The target is a response regulator from Acetobacteraceae, possibly a single domain of it.

Target sequence: MNSLTPEQSCALLKDRRVLVVEDDILFAMCLEDELTDVGAEIVGCATSVGDALRIIDHAAARGRINAVLLDLNLRGCSSLPVADALARRGIPFVFSTGYGEGCNTGRHPTVPVLHKPYNMQKLIYTVEALCQEWESRQDS

Starting minibinder sequence: ERFRAFIRESFEKLSETAEALLRGDPEAREIFLELMEEYAEEMLATVDPEEREIMYEAFYIFYRAYKRFERALAQ

Co-folded model of the target and the binder:
Amino acid sequence: MNSLTPEQSCALLKDRRVLVVEDDILFAMCLEDELTDVGAEIVGCATSVGDALRIIDHAAARGRINAVLLDLNLRGCSSLPVADALARRGIPFVFSTGYGEGCNTGRHPTVPVLHKPYNMQKLIYTVEALCQEWESRQDS
Amino acid sequence: ERFRAFIRESFEKLSETAEALLRGDPEAREIFLELMEEYAEEMLATVDPEEREIMYEAFYIFYRAYKRFERALAQ
């Protein structure tokens, strides 16, 4: 069994730039704290499709986003337009969905889905795996 | 289903109270605490292991939010 030391766990997402797209304040605050505790930089926290798209456009032009946590439902609106934009830009992401809600993932059936409330360690390792996937795509 | 509704309603109540606290409502902190204590009593009374795990994950989120608010208000 391969275990990370506490020091390795504290920097698991070092130098990783993560966008959070989440409209629930409790989840958003928790995600920000958990991700930064393990070294990630939070590019932004968007609560709407429009804000998410603006951040993606801006960040893609000036830097990179390594992974996105994307809630499927943003205050009653589908976030699939954000998913479509991320896929077009080759930015990996994970969906999250609410308690007992269906998960219409649109054109993205292979993207992982996390069902709220999810374990934060599971989230962190999911994000790390997305970042490794992105790096692998850059080598091909 | 009763358990899913309980989880959803707990998030709704605590999120609304968190937003009120961010707007400066002076009573929101005490209300948030009361909601967390009520939730914790239900969590301790829950015997199904799968439901307990879900309740714990949600409580962790509520607790992290409370601690962040506690630090901000103590200043």
């Amino acid at each position: 069994m391969n275990s990370l030391t506490p020091e390795q766990s504290c920097a698991l997402l070092k130098d990783r730039r993560v966008l959070v797209v989440e409209d629930d304040i409790l989840f958003a605050m928790c995600l920000e704290d958990e991700l930064t505790d393990v070294g990630a930089e939070i590019v932004g926290c968007a609560t709407s499709v429009g804000d998410a798209l603006r951040i993606i456009d801006h960040a893609a032009a000036r830097g990179r986003i390594n992974a996105v946590l994307l809630d499927l439902n943003l205050r009653g609106c589908s976030s699939l337009p954000v998913a479509d934009a991320l896929a077009r830009r080759g930015i990996p992401f994970v969906f999250s969905t609410g308690y007992g809600e269906g998960c219409n993932t649109g054109r993205h059936p292979t993207v992982p889905v996390l069902h709220k409330p999810y374990n934060m360690q599971k989230l962190i390792y999911t994000v790390e795996a997305l970042c490794q996937e992105w790096e692998s795509r850059q080598d091909s | 289903e009763r358990f899913r509704a309980f989880i959803r309603e707990s998030f709704e109540k605590l999120s609304e109270t968190a937003e009120a606290l961010l707007r400066g409502d002076p009573e929101a902190r005490e209300i948030f605490l009361e909601l967390m204590e009520e939730y914790a009593e239900e969590m301790l009374a829950t015997v199904d292991p799968e439901e307990r795990e879900i309740m714990y994950e949600a409580f962790y989120i509520f607790y992290r939010a409370y601690k962040r608010f506690e630090r901000a208000l103590a200043q």

All structures and effects on binding described here are computed predictions, not measurements.

Problem: What happens when the binder takes Leu14Ile in helix 1 and Arg64Tyr in helix 3?

Solution: The pair is predicted to impair binding severely, so the starting design remains the template. There, Arg64 rests against target Cys30 and forms salt bridges with target Glu34 and Asp37, while Leu14 only grazes target Leu26. The variant cannot be placed reliably on the target. Tyrosine has no positive charge to offer the two carboxylates, which is a likely cause, although neither mutation is tested alone.

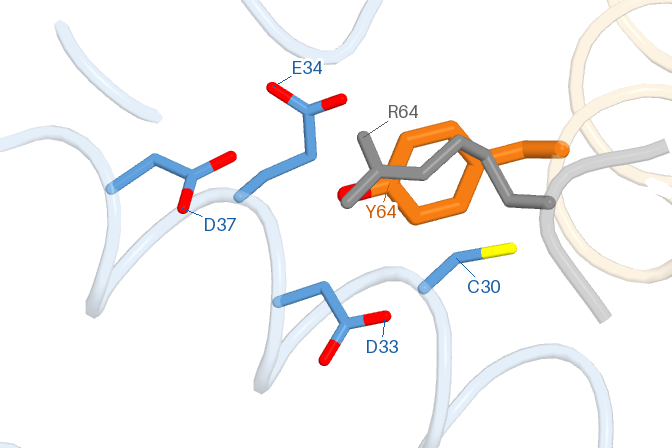
Binder Arg64Tyr, with the old side chain in gray, the new one in orange, and target Cys30, Asp33, Glu34 and Asp37 in blue. Here and below, any dashes link polar atoms that lie close in one sampled model; only those that persist from model to model count as bonds in the text.

Problem: How do Arg4Leu and Ser15Gly, both in binder helix 1, affect the design?

Solution: By the model, this variant is far less likely to bind, and it is dropped. In the template, Arg4 lies against target Gly100, and Ser15 hydrogen-bonds to target Asp24 while touching target Leu26. No dependable complex emerges for the variant. Glycine removes the hydroxyl and tends to loosen a helix, either of which could contribute.

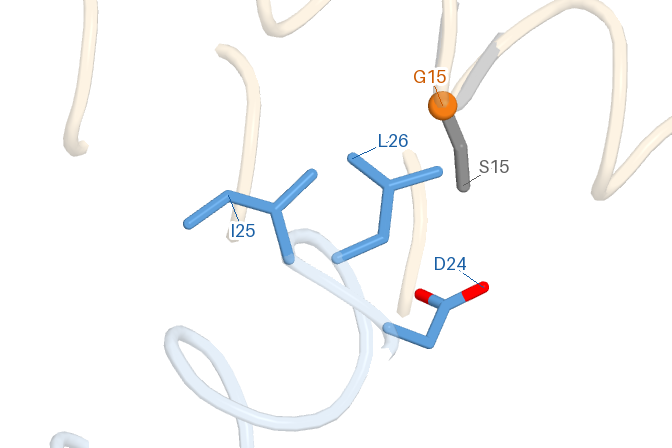
Binder Ser15Gly, laid onto the template's pose, with target Asp24, Ile25 and Leu26.

Problem: What follows from Glu19Gly in binder helix 1 together with Tyr60Leu in helix 3?

Solution: These mutations are expected to reduce affinity sharply, and the template stands. Tyr60 contacts target Cys30, Glu34 and Met120 and hydrogen-bonds to that glutamate, whereas Glu19 hardly reaches target Ile25. The variant's position is uncertain, but leucine lacks both the broad ring and the hydroxyl that seem to suit this partly nonpolar, partly acidic patch.

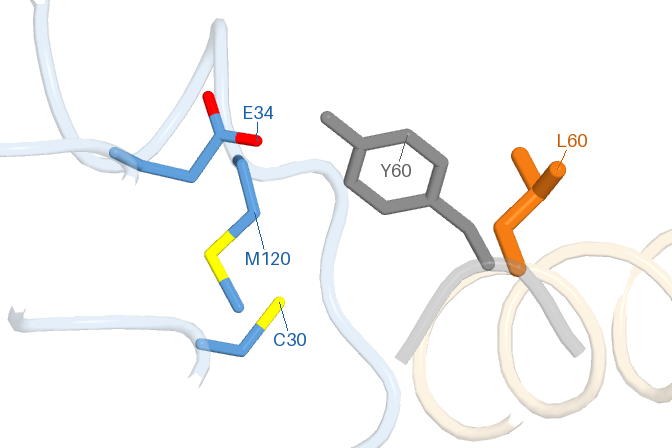
Binder Tyr60Leu with target Cys30, Glu34 and Met120.

Problem: How does the binder fare with Ala58Ser and Arg68Tyr, both in helix 3?

Solution: It is far inferior by the score and is set aside. In the template, Ala58 sits against target Pro117. Arg68 lies along target Met29, hydrogen-bonds to its backbone and pairs with target Glu32 and Asp33. The variant has no trustworthy bound arrangement. Losing the charge pairs probably hurts, and a polar serine may also be a poor neighbour for the proline ring.

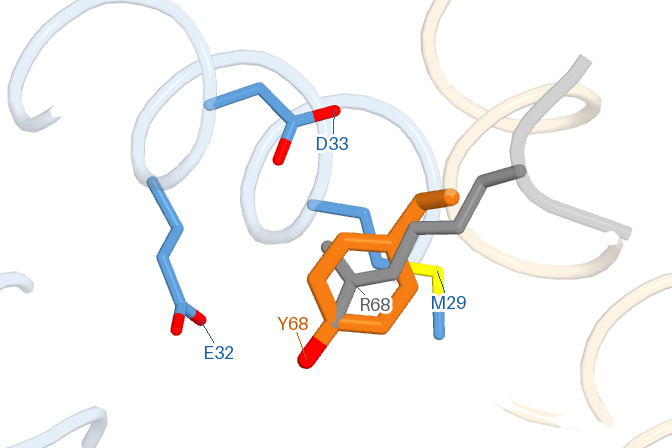
Binder Arg68Tyr with target Met29, Glu32 and Asp33.

Problem: What is the effect of Arg8Pro in binder helix 1 combined with Ile54Tyr in helix 3?

Solution: The combination is predicted to be strongly deleterious and is not kept. Arg8 has no consistent target contact in the template, while Ile54 leans on target Pro117. The model cannot settle on a placement for the variant. Proline lacks the backbone NH that a helix relies on and may distort helix 1, while the larger tyrosine may crowd the target loop.

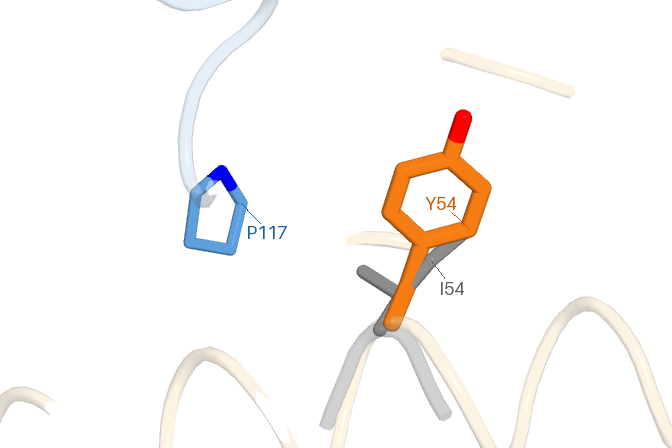
Binder Ile54Tyr with target Pro117.

Problem: What do Ile61Thr and Arg64Met, one turn apart on binder helix 3, do together?

Solution: They make binding far less likely, by the model, so the template is unchanged. Ile61 sits among the target's nonpolar Leu26, Phe27, Cys30 and Met120, and Arg64 pairs with target Glu34 and Asp37. The new contacts cannot be assigned with confidence. Threonine would bring a hydroxyl into an oily patch, and methionine cannot form salt bridges, so both are plausible liabilities.

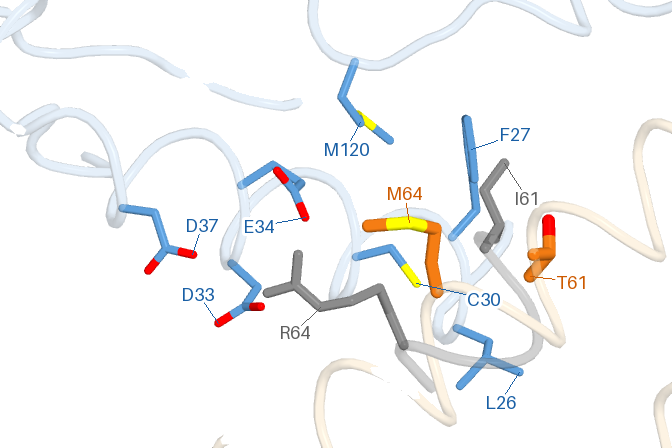
Binder Ile61Thr and Arg64Met with target Leu26, Phe27, Cys30, Glu34, Asp37 and Met120.

Problem: How does the design respond to Glu57Asn and Ile61Val in binder helix 3?

Solution: The pair is predicted to improve binding greatly, and the variant becomes the template. Glu57 touches target Pro117 and Asn119 and hydrogen-bonds to the latter. Its replacement, Asn57, bonds instead to the backbone of target Pro117 and contacts Pro117, Tyr118 and Asn119 along that loop. Val61 stays on target Leu26, Phe27 and Cys30 but no longer reaches Met120. The shorter, neutral amide may fit the loop more closely while valine keeps the central patch nonpolar, but the credit cannot be divided between them.

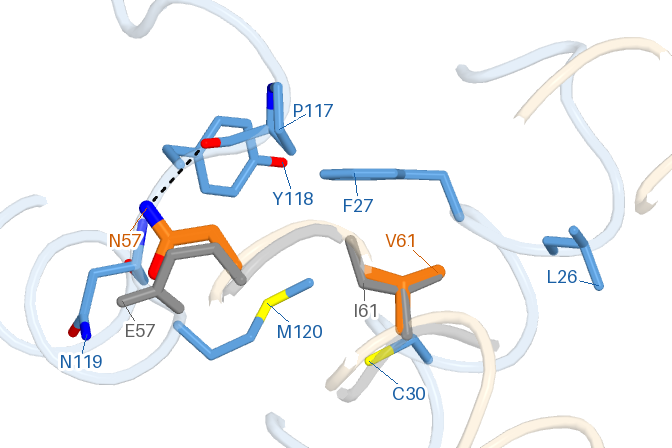
Binder Glu57Asn and Ile61Val with target Leu26, Phe27, Cys30, Pro117, Tyr118, Asn119 and Met120.

Problem: What comes of Ser15Ala in binder helix 1 and Ile54Leu in helix 3?

Solution: The mutations are expected to reduce affinity, and neither is carried forward. Ala15 still touches target Leu26 but gives up serine's hydrogen bond to target Asp24. Ile54 reaches both target Tyr99 and Pro117 in this template, whereas Leu54 meets only Pro117. Binder Phe3 and Arg4 also leave target Tyr99, and binder Phe11 trades target Pro117 for Leu26. The missing bond and the thinner coverage of target Tyr99 could each matter.

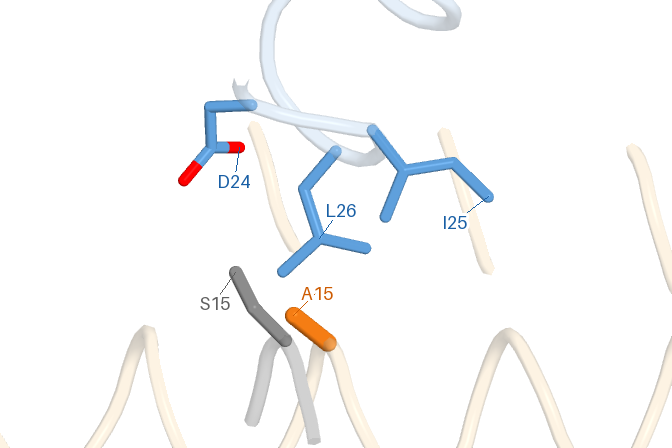
Binder Ser15Ala with target Asp24, Ile25 and Leu26.

Problem: How do Arg4Met and Ala18Leu in binder helix 1 compare with the template?

Solution: By the score the variant is far inferior, and it is discarded. Met4 keeps arginine's contacts with target Tyr99 and Gly100. Ala18 touches only target Leu26, while Leu18 adds target Ile25 and Met29. Binder Ile7, Arg8 and Phe11 gain contacts too, but binder Phe3 and Ile54 lose target Tyr99, and binder Phe69 loses target Met29. The contacts give no clear explanation, though the bulkier leucine may shift how the helices sit.

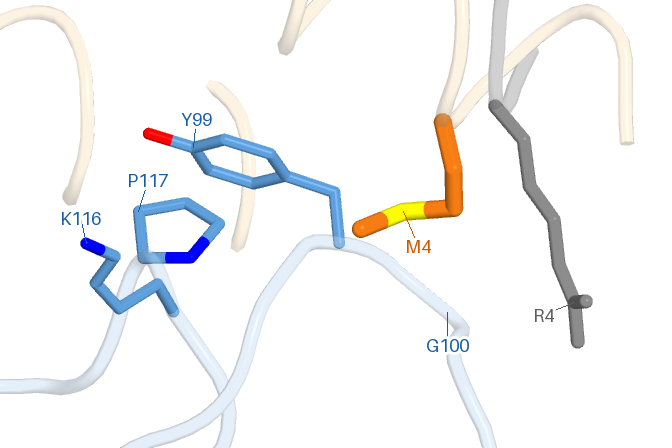
Binder Arg4Met with target Tyr99, Gly100, Lys116 and Pro117.

Problem: What happens with Phe11Leu and Ser15Glu, on successive turns of binder helix 1?

Solution: A strongly deleterious effect on binding is predicted, and the template stays. Phe11 presses on target Phe27 and Pro117, but Leu11 holds no stable contact. Glu15 touches target Asp24 and Ile25 and hydrogen-bonds to the latter's backbone, yet it puts a negative charge beside the aspartate that serine bonds to. Repulsion and lost aromatic packing probably outweigh the new bond.

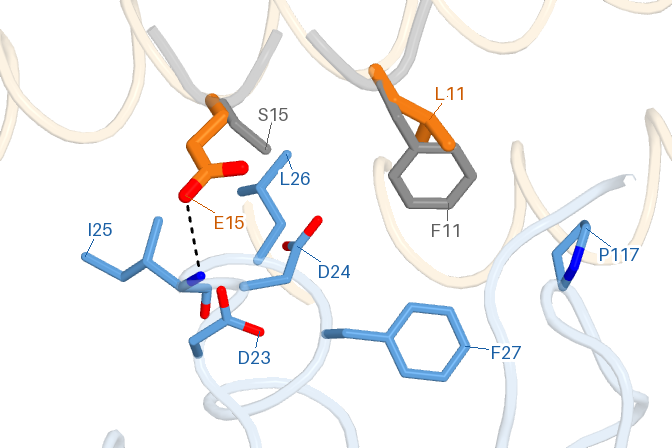
Binder Phe11Leu and Ser15Glu with target Asp23, Asp24, Ile25, Leu26, Phe27 and Pro117.

Problem: What results from pairing Ser15Ala in binder helix 1 with Tyr60Phe in helix 3?

Solution: The model finds the variant far less likely to bind, so it is not adopted. Each mutation removes a hydroxyl that bonds to a target carboxylate: Ser15 to Asp24, and Tyr60 to Glu34. No reliable complex is predicted. Since Ser15Ala does less harm when paired with Ile54Leu, the Tyr60 hydroxyl may be important, or losing both bonds at once may be especially costly.

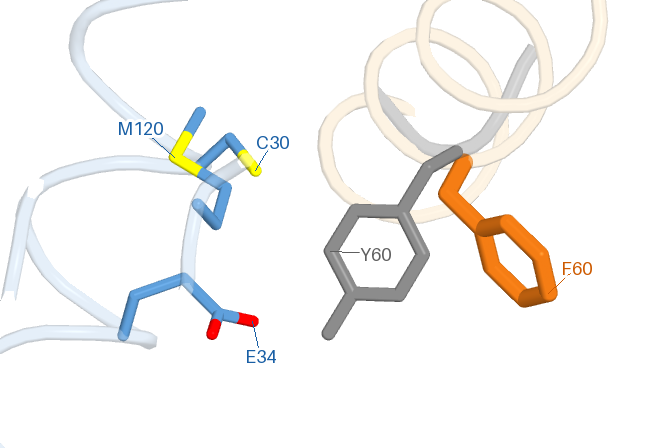
Binder Tyr60Phe, laid onto the template's pose, with target Cys30, Glu34 and Met120.

Problem: How does the binder fare with Arg4Leu and Glu19Arg, toward opposite ends of helix 1?

Solution: The pair is expected to enhance affinity, and both mutations join the template. Arg4 lies against target Tyr99 and Gly100, while Leu4 merely brushes Gly100. Binder position 19 skims target Ile25 before and after. Elsewhere, target Tyr99 exchanges binder Phe3 and Ile54 for Arg8 and Phe11, and Phe11 also gains target Asp24 while leaving Pro117. The mutated residues' own contacts do not explain the gain, which may come from this repacking or from a more positive charge near the target's acidic Asp24. The result also casts suspicion on Ser15Gly in the earlier trial with Arg4Leu.

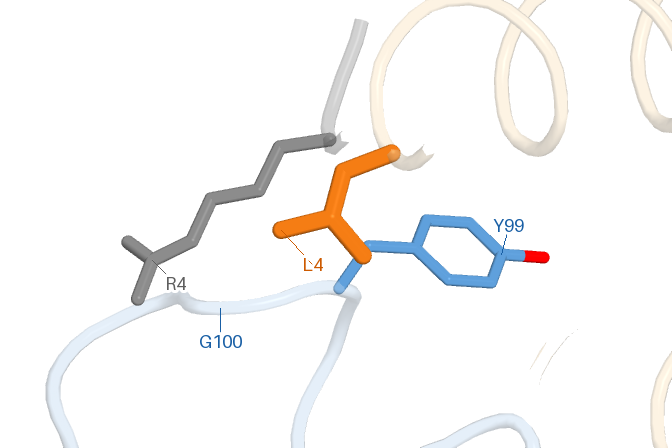
Binder Arg4Leu with target Tyr99 and Gly100.

Problem: What is the effect of Phe11Tyr and Leu22Tyr in binder helix 1?

Solution: They are predicted to impair binding heavily and are left behind. Phe11 contacts target Asp24, Leu26, Phe27 and Tyr99, but Tyr11 loses both aromatic partners. Leu22 scarcely meets target Ile25, whereas Tyr22 settles on target Met29. Binder Phe69 loses that methionine, and binder Ser15 loses its bond to target Asp24. The added hydroxyl at 11 or the added bulk at 22 may push helix 1 out of position.

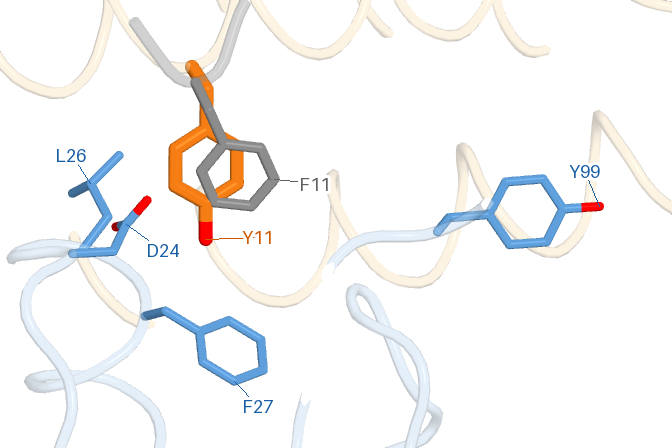
Binder Phe11Tyr with target Asp24, Leu26, Phe27 and Tyr99.

Problem: What do Arg2Ala and Ser10Ala in binder helix 1 do to the design?

Solution: They are predicted to be about neutral, and the template is retained without them. Neither position makes lasting contact with the target before or after mutation. Alanine suits a helix, so the fold and the interface are presumably undisturbed.

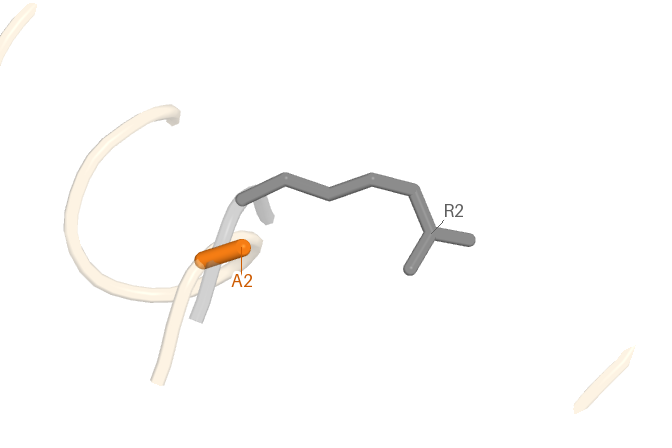
Binder Arg2Ala, with no target residue close enough to be drawn.

Problem: How does the design respond to Arg19His in binder helix 1 and Arg64Leu in helix 3?

Solution: Affinity is expected to fall steeply, and the template holds. Arg19 only skims target Ile25, but Arg64 supplies the salt bridges to target Glu34 and Asp37. The variant finds no convincing position on the target. Tyrosine, methionine and leucine at binder position 64 all accompany this same result, which suggests that the charge matters, although each comes with a second mutation.

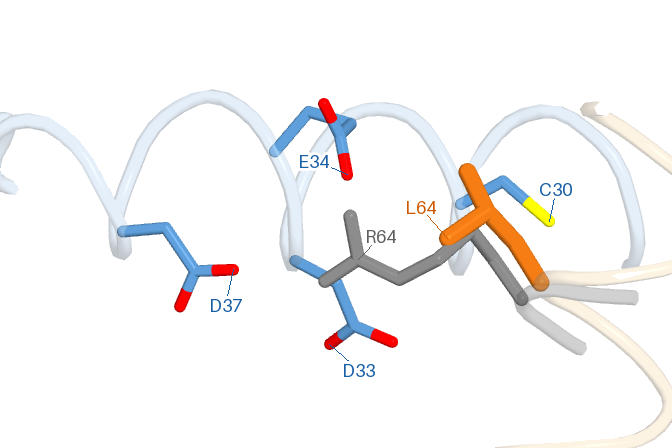
Binder Arg64Leu with target Cys30, Asp33, Glu34 and Asp37.

Problem: What follows from Arg8Leu and Ser15Thr in binder helix 1?

Solution: The variant is far inferior by the score and is not taken up. Leu8 loses arginine's contact with target Tyr99. Thr15 has a hydroxyl, yet it lacks serine's bond to target Asp24 and only grazes target Leu26. Binder Phe11 also comes away from target Asp24, Phe27 and Tyr99. Threonine's extra methyl may not fit here, or Arg8 may help to seat the helix.

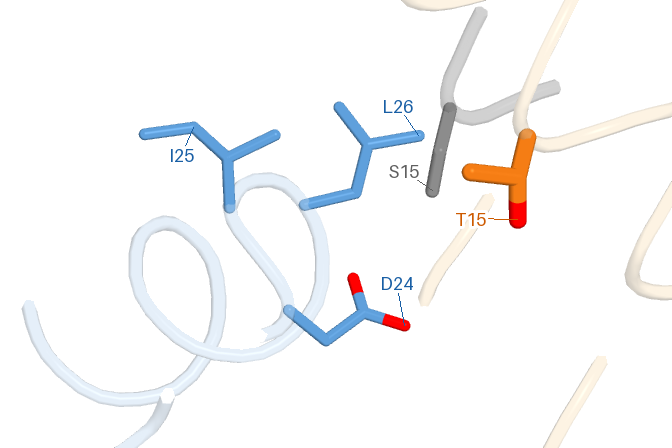
Binder Ser15Thr with target Asp24, Ile25 and Leu26.

The best design overall carries Arg4Leu, Glu19Arg, Glu57Asn and Ile61Val. By the model, it is far more likely to bind than the starting design, and its interface is predicted with confidence.

Final sequence: ERFLAFIRESFEKLSETARALLRGDPEAREIFLELMEEYAEEMLATVDPEEREIMYNAFYVFYRAYKRFERALAQ

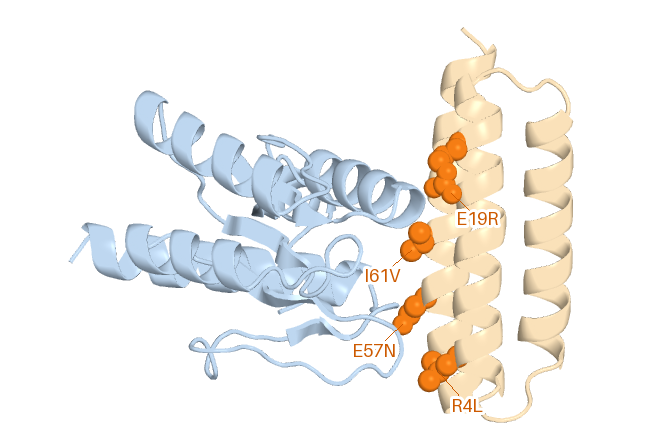
The whole final complex, with the target in pale blue, the binder in pale orange and the side chains that differ from the start as orange spheres.

The predictions favor a binder that covers the target's nonpolar patch at Leu26, Phe27 and Cys30 and supplies polar partners for the acids around it. The binder's nonpolar centre is Phe11 and Val61, supported by Phe32 and Phe62 on target Leu26 and by Phe69 on target Met29. Along the acidic edge, the favored binder residues are long and positive: Arg64 for target Glu34 and Asp37, and Arg68 for target Glu32 and Asp33. Hydroxyls complete the pattern, with a small serine at binder position 15 for target Asp24 and a tyrosine at 60 for target Glu34.

At the target's loops, the predictions favor binder Asn57 bonding to the backbone of target Pro117, flanked by the binder's nonpolar Ile54 and Ala58, while binder Ile7, Arg8 and Phe11 cover target Tyr99. Leucine at binder position 4 and arginine at 19 are favored together, despite little direct contact.

Because the mutations come in pairs, these preferences are inferences. On the binder, the predictions argue against uncharged residues at 64 or 68, replacing Phe11, Ser15 or Tyr60 even with close relatives, a polar side chain at 61, extra bulk at 18, 22 or 54, and glycine or proline within helix 1.